Shaping an antibody against the A-Raf Ras-binding domain

How do you grip a surface where hydrophobic side chains, acidic groups and exposed backbone lie side by side? The first are readily buried, but the others need polar partners to replace the water they lose. That is the problem posed by this site on the Ras-binding domain of the mouse kinase A-Raf.

Here is the target: GTVKVYLPNKQRTVVTVREGMSVYDSLDKALKVRGLNQDCCVVYRLIKGRKTVTAWDTAIAPLDGEELIVEVL

And here is our starting antibody Fv: VH: EVQLVQSGAEVKKPGESLKISCKGSGYSSGIFYIGWVRQMPGKGLEWMGDILLVVGGTTYSEKFKVQVTISADKSISTAYLQWSSLKASDTAMYYCARRREPRGRTYPRAYEYWGQGTLVTVSS VL: DIVMTQTPLSLSVTPGQPASISCRSSQSLLLSGGNNQLHWYLQKPGQSPQLLIYKASNRASGVPDRFSGSGSGTDFTLKISRVEAEDVGVYYCSQTLVDPITFGQGTKVEIK

Predicted structure:
Amino acid sequence: GTVKVYLPNKQRTVVTVREGMSVYDSLDKALKVRGLNQDCCVVYRLIKGRKTVTAWDTAIAPLDGEELIVEVL
Amino acid sequence: EVQLVQSGAEVKKPGESLKISCKGSGYSSGIFYIGWVRQMPGKGLEWMGDILLVVGGTTYSEKFKVQVTISADKSISTAYLQWSSLKASDTAMYYCARRREPRGRTYPRAYEYWGQGTLVTVSS
Amino acid sequence: DIVMTQTPLSLSVTPGQPASISCRSSQSLLLSGGNNQLHWYLQKPGQSPQLLIYKASNRASGVPDRFSGSGSGTDFTLKISRVEAEDVGVYYCSQTLVDPITFGQGTKVEIK
Repeated sequence: GTVKVYLPNKQRTVVTVREGMSVYDSLDKALKVRGLNQDCCVVYRLIKGRKTVTAWDTAIAPLDGEELIVEVL
Repeated sequence: EVQLVQSGAEVKKPGESLKISCKGSGYSSGIFYIGWVRQMPGKGLEWMGDILLVVGGTTYSEKFKVQVTISADKSISTAYLQWSSLKASDTAMYYCARRREPRGRTYPRAYEYWGQGTLVTVSS
Repeated sequence: DIVMTQTPLSLSVTPGQPASISCRSSQSLLLSGGNNQLHWYLQKPGQSPQLLIYKASNRASGVPDRFSGSGSGTDFTLKISRVEAEDVGVYYCSQTLVDPITFGQGTKVEIK
């Protein structure tokens, strides 16, 4: 499966869900190629139009098919 | 040195409101959560929810989502747990605890610092 | 919700003897890189919980080396090589892999 990720400046990407991966590890490459420092960002789940903060160290597999929002702090 | 100092014990009647606090000291520029954990008399630990102080974002256990509100005042490094209408079944010890957001592999990702607890007694 | 099951629920130990506490999760807690999202806490009588072991096997700051954690995936063990009087209390395992964060039922350790 995949997770759709909304980034700063209305950029968007899609990451592949892999079993045993954290949100942090799953988004690492996508953020690095865009010059974003993950340690200066916060990630949210977008659920039914509402942003809910989530931890970088949580598993990504339960989020399969969901949307994430990354914001710079 | 990180310390979490909670507000004092409370004796309340059913139907009353209550807001208890957890003030952090020694807070650095780190990104962290303050979590709330309930311990009913003679029972184990139950996670109620937490708040990421830097943005005020909350996450709740489904059991507690409707029963309590978690909030914070970042300017004074303080998190709050509040009830609009207490029940006798809310009688418990309430702990706050601090958990770091990940910054590489060397930081603990567990609740490393705990407050002293706030005993809340709700009885007629 | 991930269910955390501890055994035994109570343990009576002669001073100086080893103790072992098991924690089993209803789902694997293992993330890539060997990162098990499993932690151990001790609550001494009348005190707040304190972190003993994080990520299955790492001792928290100030924790004596007689405490060790092992295991991976769904099965984890906390060992105390030589139980001392100050080790009395209730031991809890906890997972932080997914919300809600959950705890085991606790294991009460007493000196006999």

HC and LC mark the antibody's heavy and light chains, and numbering is sequential along each chain. All structures and binding outcomes here are computed, not measured. Each design makes one substitution in the incumbent, the best design so far.

We begin with LC L31Y in CDR-L1, where leucine rests against target G20, S22 and A59. Due to this substitution, the predicted interaction is severely undermined. The complex can no longer be placed with confidence, so we can only suspect that the ring is too large for this spot. Leucine stays.

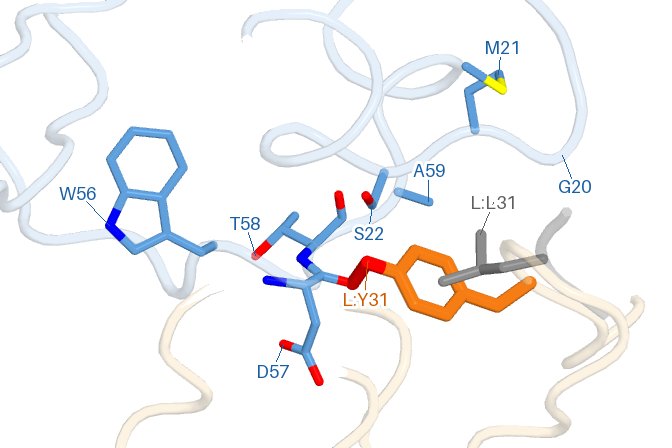
LC L31Y near target G20, S22 and A59, with the old side chain gray, the new one orange and target residues blue. Dashes in these pictures mark polar contacts in a single prediction; the description keeps to bonds found in a majority of the models.

Next is HC R103S in CDR-H3, where arginine brushes target D39. With serine in place, the antibody is expected to bind about the same. Serine also brushes D39, and the HC G104 backbone gains a hydrogen bond to it. The charge seems dispensable in this setting, but the incumbent stands.

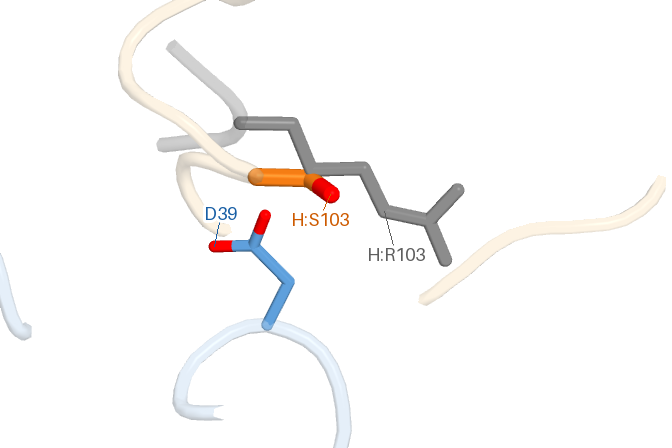
HC R103S beside target D39.

HC S28T changes a CDR-H1 serine with no lasting target contact. Under this substitution, predicted affinity holds steady. Some contacts shift elsewhere, but threonine does not engage the target either, which probably explains the indifference. We keep serine.

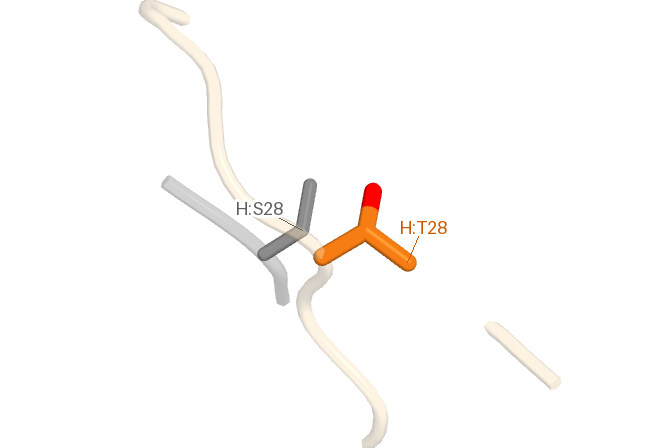
HC S28T, with no target residue near enough to draw.

LC T96Q lengthens a CDR-L3 residue that has no regular partner on the target. The computed change in binding is negligible. Glutamine just reaches target D57. Elsewhere, new CDR-H3 salt bridges may be offset by the loss of the hydrogen bond from HC Y33 to the target T54 backbone. Threonine stays.

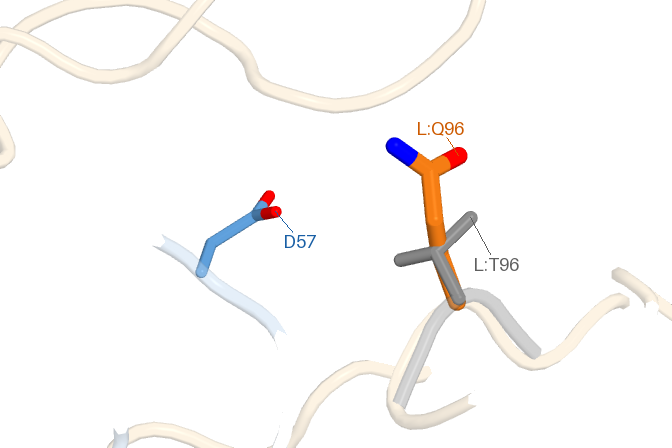
LC T96Q beside target D57.

Now consider HC E101N in CDR-H3. Glutamate lies against target W56 and hydrogen-bonds to its backbone. Due to this substitution, the modelled interaction is slightly weakened. Asparagine only grazes target C41 and W56, probably being too short to keep the bond. We retain glutamate.

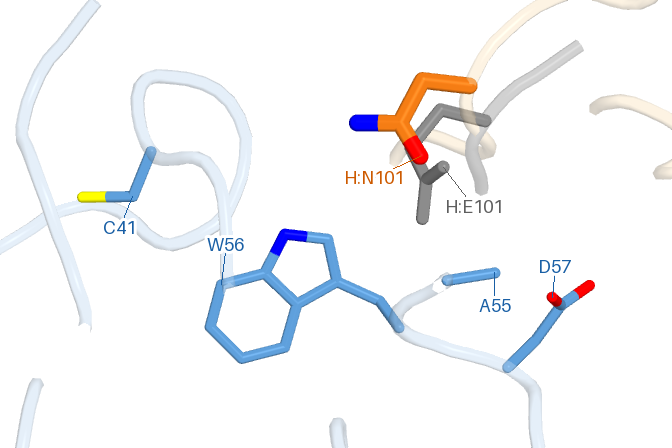
HC E101N near target C41 and W56.

HC R103M returns to the arginine that brushes target D39. With methionine in place, the antibody is predicted to bind much as before. Methionine settles more fully against D39, but a nonpolar chain presumably gains little from an aspartate. The incumbent is unchanged.

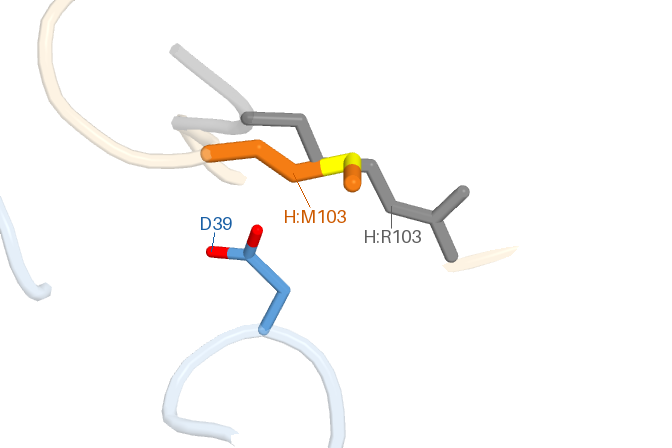
HC R103M beside target D39.

HC E101I puts a branched hydrocarbon in place of the glutamate bonded to the target W56 backbone. Under this substitution, predicted affinity goes down. Isoleucine skims target C41 and W56, and its side chain cannot hydrogen-bond. Taken with asparagine, this suggests that the position needs both reach and an acceptor, so glutamate stays.

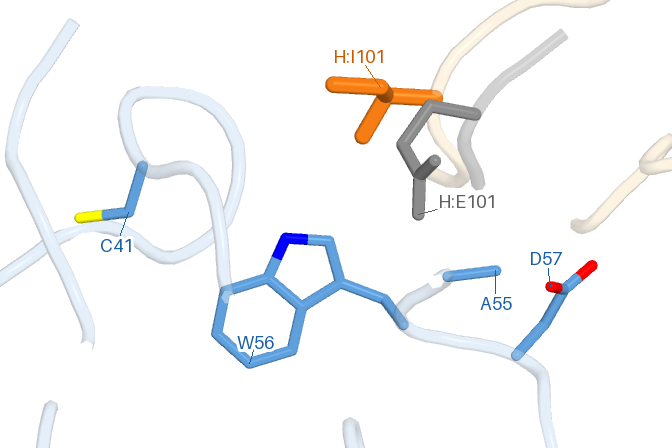
HC E101I near target C41 and W56.

In CDR-H2, HC T58Y replaces a threonine in faint contact with target T52 and V53. The computed change in binding is an increase, and this design becomes the incumbent. HC Y58 makes a backbone-to-backbone hydrogen bond with V53, on a target strand. Since the ring does not make that bond, tyrosine may help by positioning its own main chain.

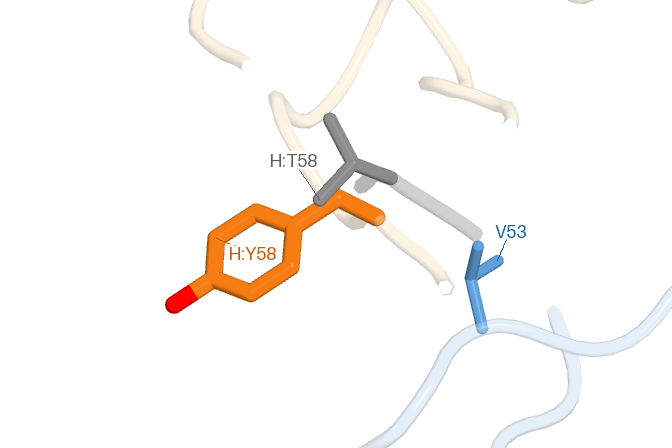
HC T58Y beside target V53.

On that background, HC G30R gives a side chain to a CDR-H1 glycine with no persistent target contact. Due to this substitution, the predicted interaction is undermined. Arginine reaches target L73, but HC Y33, Y58 and E101 all lose hydrogen bonds to the target backbone. Accommodating it may shift the antibody's seating, and we keep glycine.

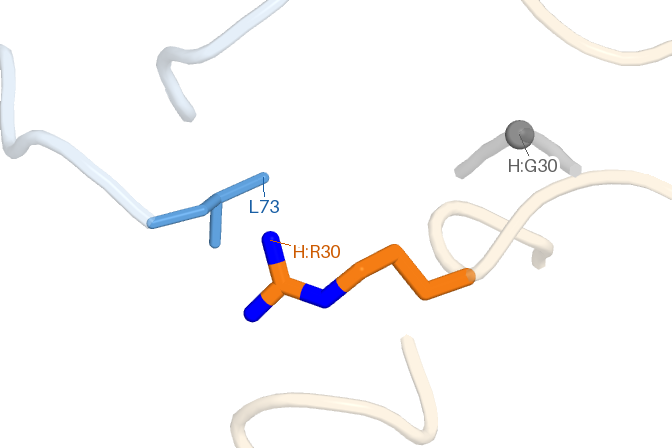
HC G30R near target L73, with the old binder laid onto the new pose.

HC R99Y alters a CDR-H3 arginine that began in a salt bridge with target D57, but only grazes target A55 and D57 in the incumbent. With tyrosine in place, the antibody is expected to bind better, and we carry it forward. Tyrosine itself hardly meets A55. However, HC P102 now rests on that alanine and HC R103 hydrogen-bonds to the target D39 backbone, so the benefit may come through loop shape.

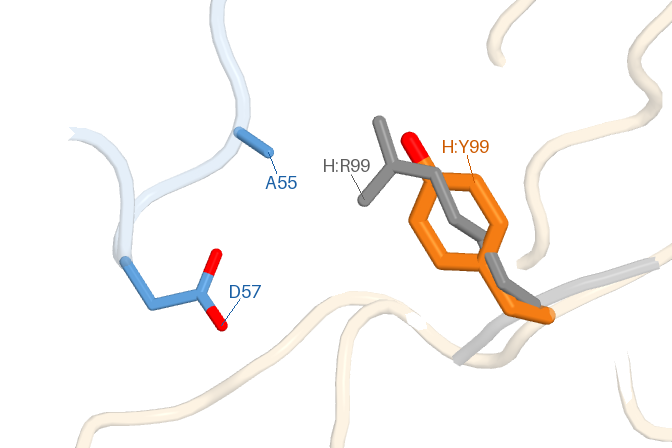
HC R99Y near target A55 and D57.

HC I31W enlarges a CDR-H1 isoleucine that leans on target L73. Under this substitution, predicted affinity goes up slightly, giving a new incumbent. Tryptophan spans target C40, C41, V42 and L73, while HC Y33 gains hydrogen bonds to the backbone of target T54 and A55. A broad ring seems to suit this largely nonpolar patch.

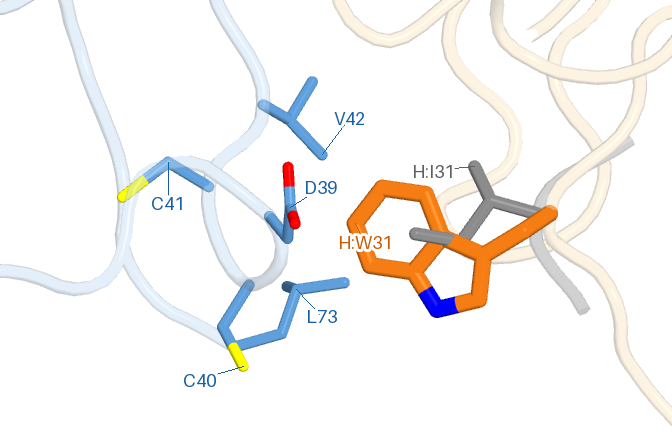
HC I31W near target C40, C41, V42 and L73.

HC W31N then exchanges that ring, lying across the patch, for a small amide. The computed change in binding is a decrease. Asparagine retains only a light touch on target L73, and HC Y33 loses those backbone bonds. This supports the case for nonpolar coverage, and tryptophan stays.

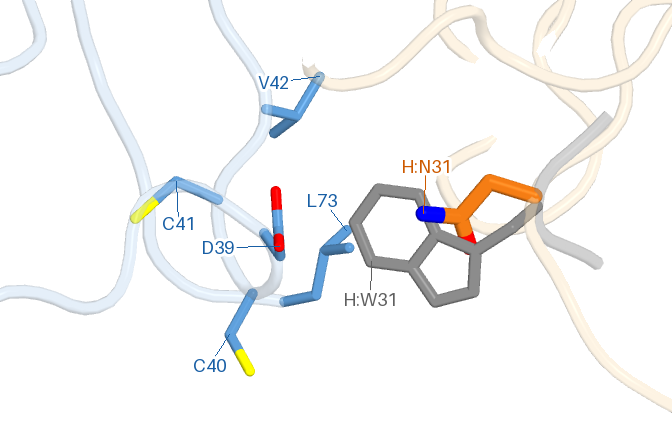
HC W31N near target C40, C41, V42 and L73.

LC Q37K puts a positive charge in CDR-L1, where glutamine just reaches target D57. Due to this substitution, the modelled interaction is weakened. Lysine does lie against D57 and form a salt bridge, but HC Y33 loses its bond to target T54, and LC L31 leaves target M21. Perhaps the ion pair cannot repay those losses and the cost of shedding water. We keep glutamine.

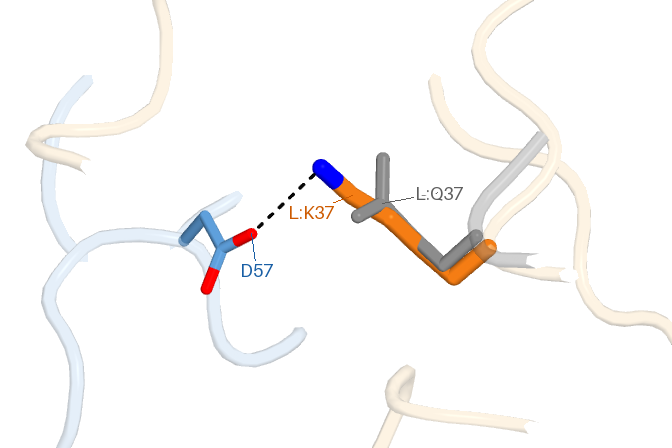
LC Q37K beside target D57.

HC V55I adds one carbon to a CDR-H2 valine nestled against target V42 and L73. With isoleucine in place, the antibody is predicted to bind far worse. Isoleucine keeps those partners and adds target Y44, yet HC W31 loses target C40 and HC Y33 loses its bonds to the target backbone. Extra bulk may displace these neighbours, though the contacts do not fully explain so large a drop. Valine stays.

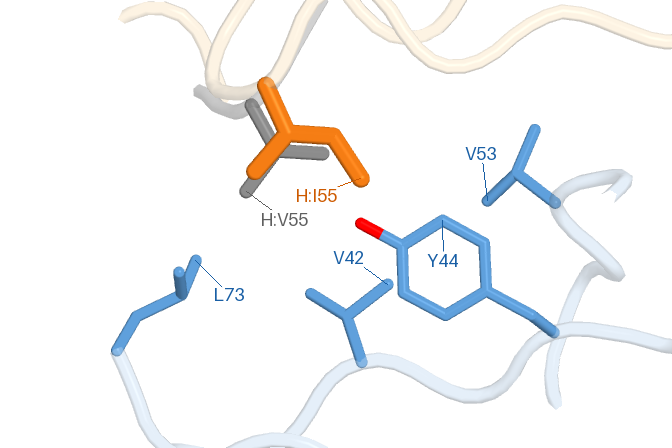
HC V55I near target V42, Y44 and L73.

HC Y99R puts the original arginine back where tyrosine lightly touches target A55. Under this substitution, predicted affinity goes down sharply. Arginine grazes target A55 and D57 without a salt bridge. HC P102 leaves A55, HC R103 loses its bond to target D39, and HC E101 trades its bond to the target W56 backbone for one to the side chain. Again tyrosine appears to organize the loop, and we retain it.

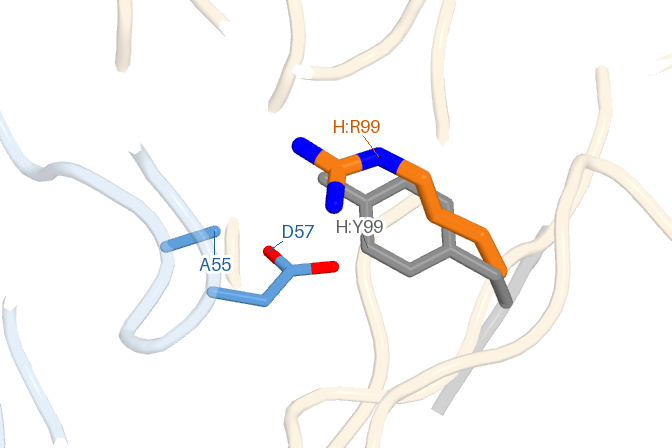
HC Y99R near target A55 and D57.

HC R103G removes a side chain that now lies against target D39 and bonds to its backbone. The computed change in binding is a decrease, so arginine stays. Glycine only skims target Y24, W56 and D57, and hydrogen bonds to the backbone of target V53 and A55 disappear elsewhere. Serine and methionine were tolerated earlier, so either glycine loosens the loop too much or arginine matters more in this background.

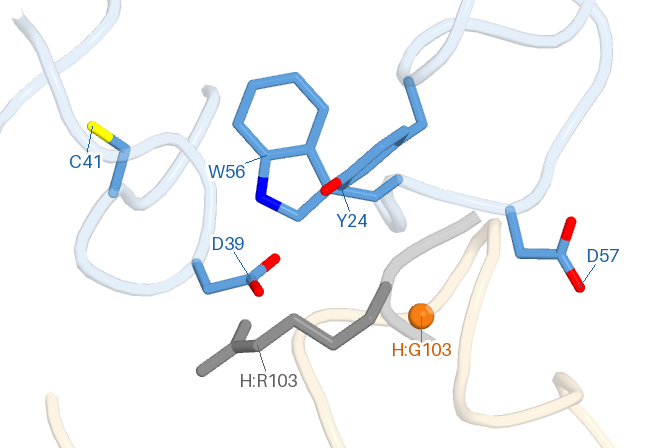
HC R103G near target Y24, D39, W56 and D57.

The best design overall therefore combines HC T58Y, R99Y and I31W. Its interface is modelled with confidence, and it is predicted to bind far better than the start.

Here is its sequence: VH: EVQLVQSGAEVKKPGESLKISCKGSGYSSGWFYIGWVRQMPGKGLEWMGDILLVVGGYTYSEKFKVQVTISADKSISTAYLQWSSLKASDTAMYYCARYREPRGRTYPRAYEYWGQGTLVTVSS VL: DIVMTQTPLSLSVTPGQPASISCRSSQSLLLSGGNNQLHWYLQKPGQSPQLLIYKASNRASGVPDRFSGSGSGTDFTLKISRVEAEDVGVYYCSQTLVDPITFGQGTKVEIK

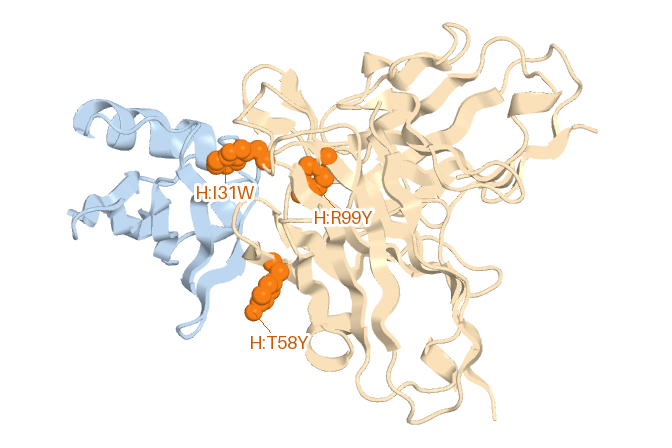
The whole final complex, with the target pale blue, the binder pale orange and the side chains changed by HC I31W, T58Y and R99Y as orange spheres.

So what does this target want? The predictions favor nonpolar cover around target V42 and L73, with a broad ring at HC 31 and a compact valine at HC 55. They favor hydrogen bonds to the target backbone from V53 to W56, supplied by HC Y33, the main chain of HC Y58 and a long acceptor, glutamate, at HC 101. In CDR-H3 they prefer tyrosine at HC 99 and, alongside it, arginine over glycine at HC 103. Around target G20 and A59, they keep leucine at LC 31, with LC S32 and L97 supplying backbone bonds.

They argue against extra bulk at HC 30, HC 55 and LC 31, a small polar residue at HC 31, and positive charges offered to target D57 from HC 99 or LC 37. In these models, a new contact often fails to pay when it disturbs the backbone bonds already in place.